# Side-chain swaps in an antibody against an OmpR family regulator

The target was a DNA-binding response regulator of the OmpR family, from Alphaproteobacteria.

Target sequence: MTALPPSESVPPAHPRDRPLSGRRILVVEDEYLIAIEIERWLQEAGAEVAGPVPDAERALALIETEALDAAVLDVHLNGEPAYVIADRLTACGVPYLFATGEVRLAEGSDYRAHAVLGKPLLDDELLRAVSRLIAH

Starting antibody Fv, numbered sequentially along each chain: VH: QVQLVQSGAEVKKPGASVKVSCKVSGYSITDYGMHWVRQAPGKGLEWMGGFFGLYDDTIYAQKFQGRVTMTEDTSTDTAYMELSSLRSEDTAVYYCATTSGYGTSLDRMDPWGQGTLVTVSS VL: QSVVTQPPSVSAAPGQKVTISCSGSSSNTRLEAFSWYQQLPGTAPKLLIYDNNKRPSGIPDRFSGSKSGTSATLGITGLQTGDEADYYCGTLDFDTYEVVFGGGTKLTVL

Every structure and binding effect described here was computed rather than measured.

## Heavy-chain L54E and light-chain T29L

The first design, pairing L54E with T29L, was predicted to destabilize the complex. Heavy-chain L54, in CDR-H2, had rested against target P54 and R58. You might imagine glutamate pairing with that arginine, but it hardly reached either residue. Light-chain position 29 lost a faint contact with target S9. The antibody also shifted, and heavy-chain Y55 lost its hydrogen bond to the backbone of target E29. The starting antibody remained the parent, the best design so far.

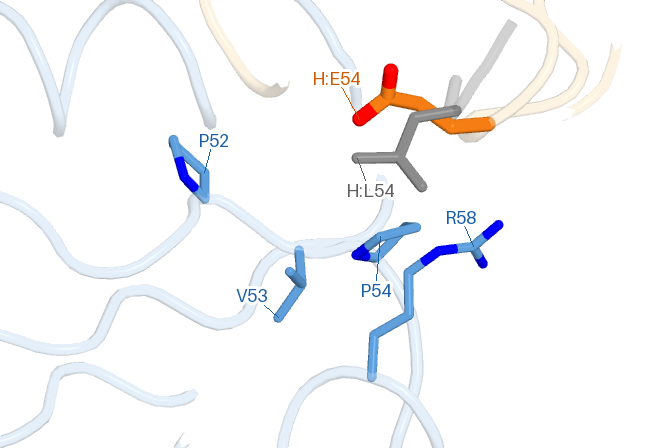
Heavy-chain L54E near target P52, V53, P54 and R58, with the old side chain gray, the new one orange and target residues blue. Here and below, any dashes link polar atoms that lie close in one sampled model; the discussion ignores those that don't recur across predictions.

## Heavy-chain L54W and D57K, light-chain F94Y

Together, L54W, D57K and F94Y were expected to help. Heavy-chain W54 still lay against target P54 and R58, and heavy-chain K57 still met target Y32. In CDR-L3, light-chain Y94 kept target I36 and R40 but let go of E37. Meanwhile, heavy-chain Y55 gained target P52 and V53. Perhaps the broad tryptophan ring settled its loop against the prolines, though no swap was isolated. This became the parent.

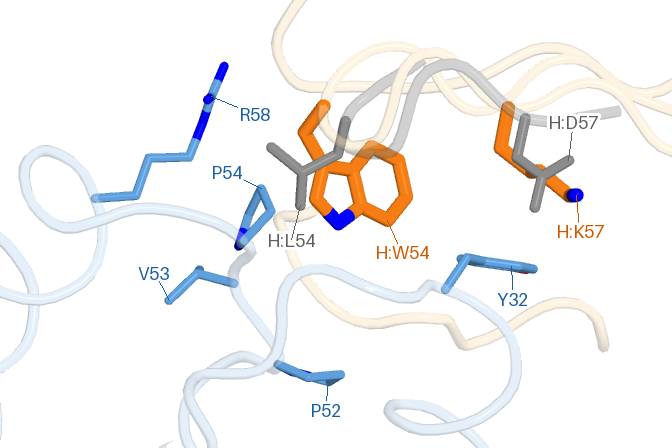
Heavy-chain L54W and D57K with target Y32, P54 and R58.

## Heavy-chain F52Y, G103S and T104L

With F52Y, G103S and T104L, predicted stability hardly moved. In CDR-H3, the new serine hydrogen-bonded to target E39, and the leucine reached beyond target Y32 to A35 and P52. However, heavy-chain position 52 drew away from target Y32, and heavy-chain D31 lost its salt bridge to target R58. Gains and losses may have cancelled, and the parent stayed.

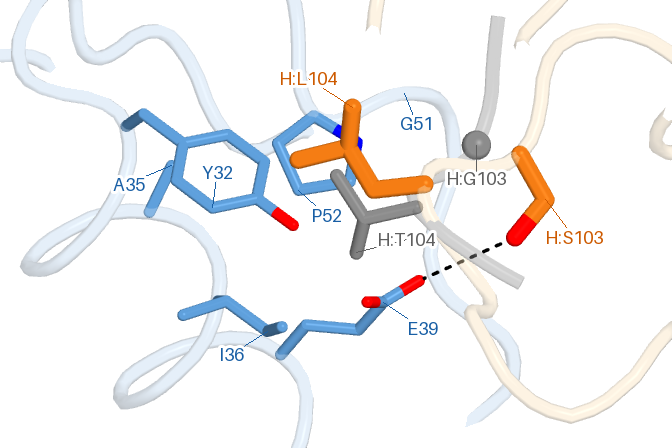
Heavy-chain T104L and G103S with target Y32, A35, E39 and P52.

## Heavy-chain Y55I and I59Y, light-chain R30Y

The combination of Y55I, I59Y and R30Y was predicted to destabilize the complex severely. It gave no reliable pose, so we can only consider what was replaced. Heavy-chain Y55 had lain among target D30, E31, Y32, A35 and P52 through P54 while bonding to the E29 backbone. Isoleucine offered neither its ring nor its hydroxyl. Heavy-chain I59 had touched target Y32, and light-chain R30 had formed a salt bridge with target E37.

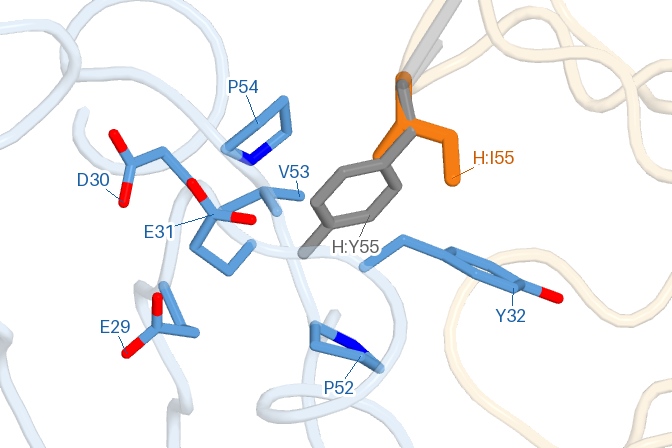
Heavy-chain Y55I, laid onto the parent's pose, with target E29, Y32 and P54.

## Heavy-chain Y102S and T104V, light-chain Y94W

Next came Y102S, T104V and Y94W, which were expected to hurt. Heavy-chain Y102 had covered target V53 and R58, whereas serine made no lasting contact. The salt bridge from heavy-chain D31 also disappeared. The valine added target P52 and a backbone hydrogen bond to target Y32, and the tryptophan reached target E37, but these gains apparently fell short. None was kept.

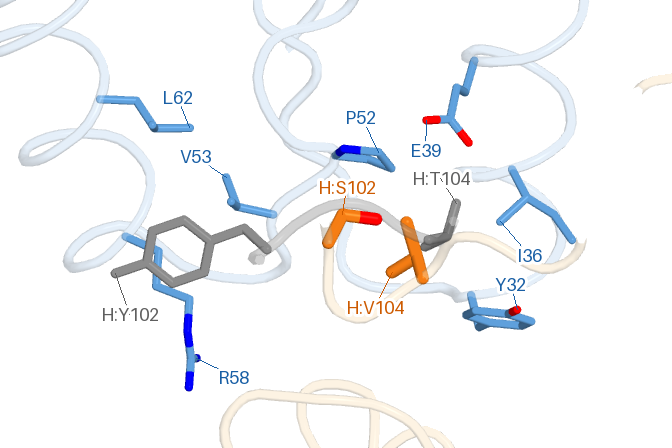
Heavy-chain T104V and Y102S with target Y32, P52, V53 and R58.

## Heavy-chain W54Y and light-chain R30W

Swapping in W54Y and R30W was expected to hurt badly, and the antibody could not be placed with confidence. Tyrosine offered target P54 and R58 a smaller ring, while the light-chain tryptophan could not replace the charge pairing with target E37. Notice that light-chain R30 had now been removed in two large setbacks, suggesting that its salt bridge mattered.

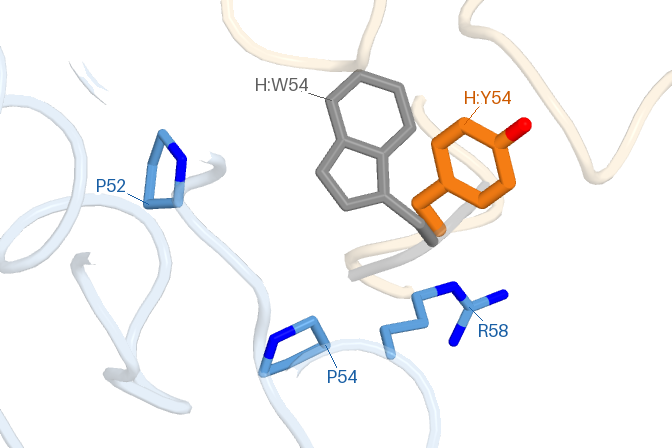
Heavy-chain W54Y, laid onto the parent's pose, with target P52, P54 and R58.

## Heavy-chain D31Y and T104W, light-chain Y97I

D31Y, T104W and Y97I were predicted to destabilize the complex greatly, leaving its geometry uncertain. Heavy-chain D31 had supplied the charge opposite target R58. Light-chain Y97 had leaned on target L33, I36 and E37, hydrogen-bonding to the last. Both polar groups were gone, and the tryptophan may have been too bulky beside target Y32.

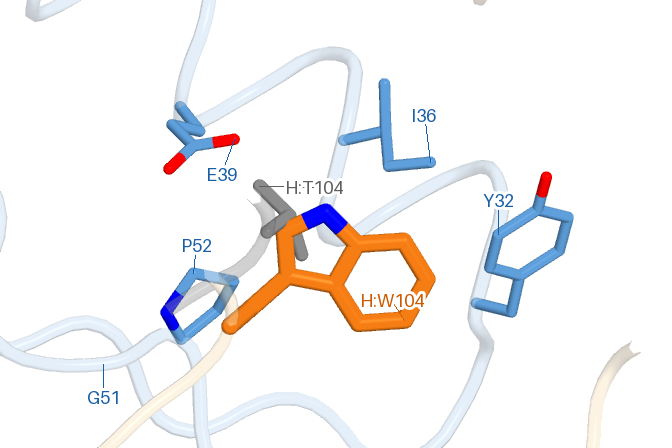
Heavy-chain T104W with target Y32, I36, E39 and P52.

## Heavy-chain K57F, light-chain Y94E and Y97F

The design carrying K57F, Y94E and Y97F was expected to hurt a great deal. Light-chain position 94 gave up target I36 and R40 and put a negative charge near target E44, a likely repulsion. Light-chain F97 retained target L33 and I36 but had no hydroxyl for E37. Heavy-chain F57 picked up target L33, yet heavy-chain Y55 lost target P52 and V53. The parent stood.

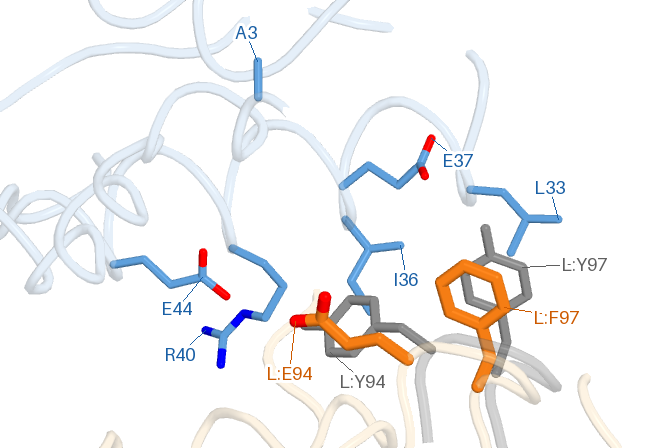
Light-chain Y97F and Y94E with target L33, I36, E37, R40 and E44.

## Heavy-chain I59F, light-chain E32H and Y97F

Taken together, I59F, E32H and Y97F were predicted to destabilize the complex. Heavy-chain F59 met target Y32, as isoleucine had. Light-chain E32 had made a salt bridge with target R40 while sitting near the like-charged E44, and histidine hydrogen-bonded to both. That looked reasonable, but the pose moved, heavy-chain D31 lost its salt bridge, and light-chain F97 again missed target E37. These swaps were dropped.

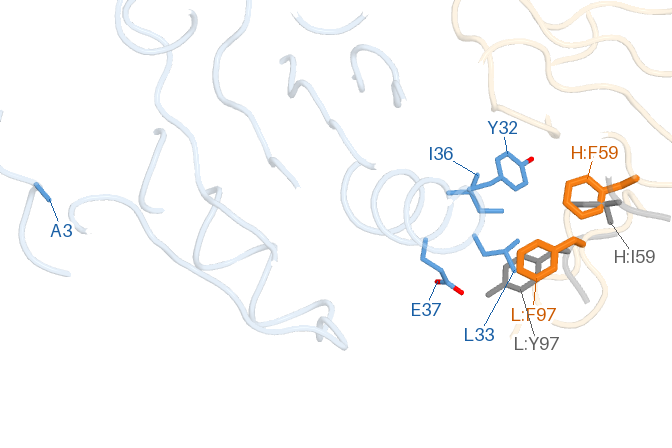
Light-chain Y97F and heavy-chain I59F with target Y32, L33, I36 and E37.

## Heavy-chain Y55S and Y102F, light-chain Y97Q

Replacing three tyrosines through Y55S, Y102F and Y97Q was expected to hurt severely. No dependable pose emerged. Serine was probably too small to span the two target loops that heavy-chain Y55 had touched, and glutamine offered no ring to target L33 and I36. Heavy-chain position 102 lost only a hydroxyl, though its share of the effect was unknown.

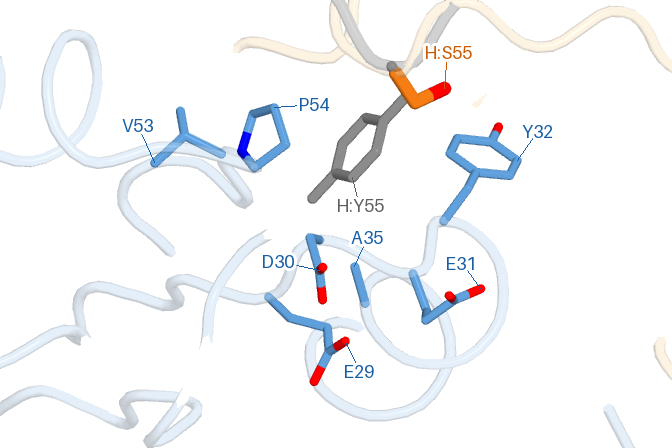
Heavy-chain Y55S, laid onto the parent's pose, with target E29, Y32 and P54.

## Heavy-chain G103S and T104L, light-chain E32L

G103S and T104L returned alongside E32L, and the set was predicted to stabilize the complex. Where glycine had only grazed the target, heavy-chain S103 hydrogen-bonded to target E39, as did the backbones of heavy-chain L104 and S105. That leucine extended threonine's contact with target Y32 to A35, I36 and P52, a largely hydrophobic patch.

Light-chain L32 gave up the salt bridge but lay along target R40 and E44. Recall that the same heavy-chain pair had changed little alongside F52Y, so relieving the repulsion from target E44 plausibly contributed. This design became the parent.

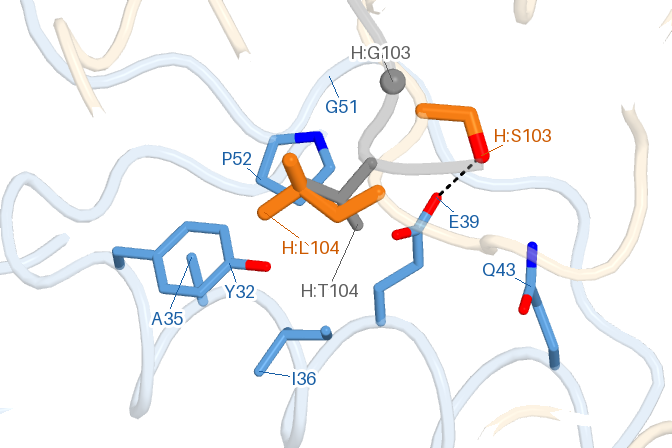
Heavy-chain T104L and G103S with target Y32, A35, I36, E39 and P52.

## Heavy-chain G33A and F52Y

The pair G33A and F52Y was expected to help. Heavy-chain position 33, in CDR-H1, had no consistent target contact before or after, and either ring at heavy-chain position 52 rested on target Y32. The contacts did not explain the gain. Both swaps passed into the parent.

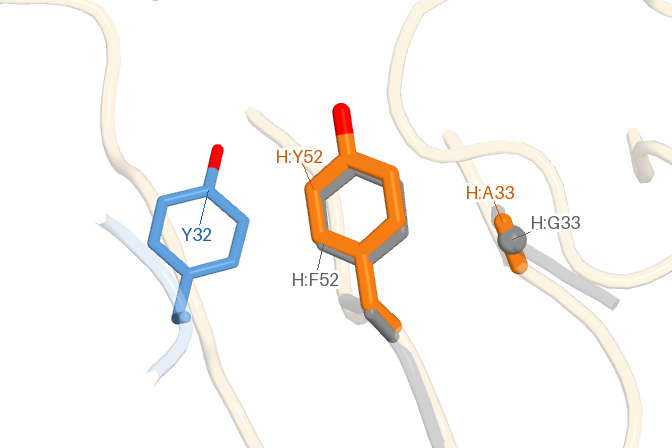
Heavy-chain F52Y and G33A with target Y32.

## Heavy-chain K57G and light-chain L32G

Two glycine swaps, K57G and L32G, were predicted to destabilize the complex. Heavy-chain position 57 now only brushed target Y32, and light-chain position 32 lost target R40, Q43 and E44. The salt bridge between light-chain K54 and target E48 also broke. A new backbone hydrogen bond from heavy-chain T58 to target Y32 apparently could not compensate, and the parent stayed.

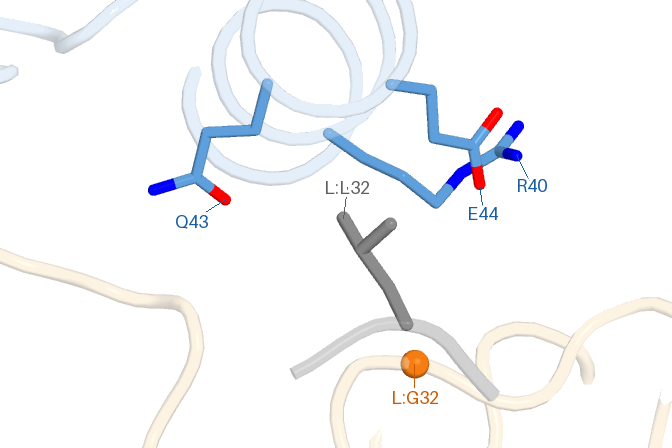
Light-chain L32G with target R40, Q43 and E44.

## Heavy-chain Y55G and S105R, light-chain L92G

Y55G, S105R and L92G were expected to hurt greatly, and gave no trustworthy pose. The glycines removed the heavy-chain Y55 ring and the light-chain leucine that had touched target I36. Arginine might have paired with target E39, but it could also have crowded a loop already bonded to that residue.

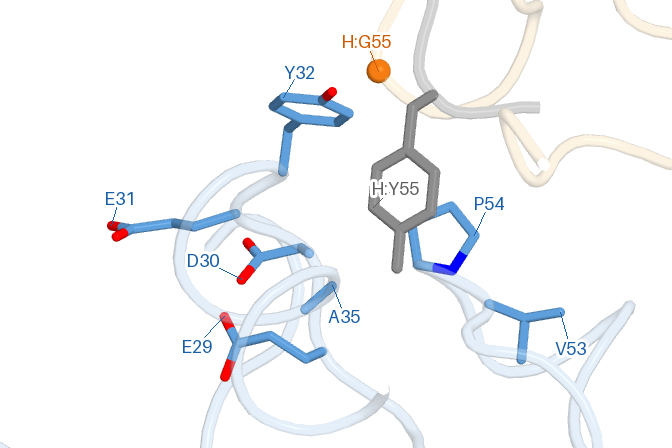
Heavy-chain Y55G, laid onto the parent's pose, with target E29, Y32 and P54.

## Heavy-chain Y102F and L104F, light-chain Y94S

The swaps Y102F, L104F and Y94S were predicted to destabilize the complex sharply, with the pose unresolved. Heavy-chain Y102 had contacted target G51, V53, R58 and L62, and light-chain Y94 had covered target R40, which serine could hardly do. A rigid ring at heavy-chain position 104 may also have fitted less easily than leucine.

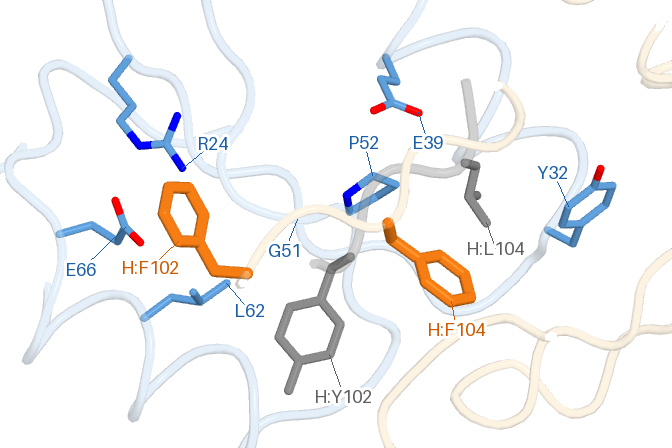
Heavy-chain L104F and Y102F, laid onto the parent's pose, with target Y32, E39, P52 and L62.

## The swaps carried forward

The best design carried heavy-chain G33A, F52Y, L54W, D57K, G103S and T104L, with light-chain E32L and F94Y. Its interface was modelled confidently, and its complex was predicted to be far more stable than the starting one.

Final sequence: VH: QVQLVQSGAEVKKPGASVKVSCKVSGYSITDYAMHWVRQAPGKGLEWMGGFYGWYDKTIYAQKFQGRVTMTEDTSTDTAYMELSSLRSEDTAVYYCATTSGYSLSLDRMDPWGQGTLVTVSS VL: QSVVTQPPSVSAAPGQKVTISCSGSSSNTRLLAFSWYQQLPGTAPKLLIYDNNKRPSGIPDRFSGSKSGTSATLGITGLQTGDEADYYCGTLDYDTYEVVFGGGTKLTVL

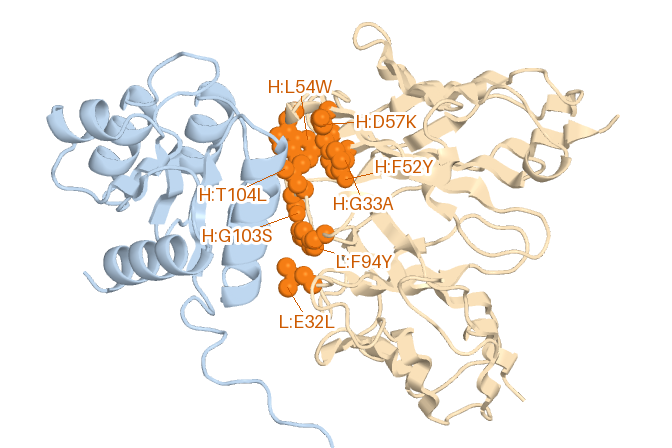
The final complex, with the target pale blue, the antibody pale orange and side chains changed from the start as orange spheres.

So what did this target want? Because swaps came in groups, each preference is an inference. On the heavy chain, the predictions favored aromatic W54, Y55 and Y102 around the target's loop from G51 to P54, with the middle one also bonding to the target E29 backbone. They favored heavy-chain Y52, K57 and I59 around target Y32, leucine at heavy-chain 104 on the hydrophobic patch, and flanking serines bonding to target E39.

On the light chain, they favored an uncharged leucine at 32 and tyrosines at 94 and 97 along the target helix. They also favored keeping the salt bridges from light-chain R30 and K54 to target E37 and E48, and from heavy-chain D31 to target R58.

The predictions argued against shrinking the contact tyrosines, losing the hydroxyl of light-chain Y97, putting an aromatic ring at heavy-chain 104, or placing negative charge near target E44.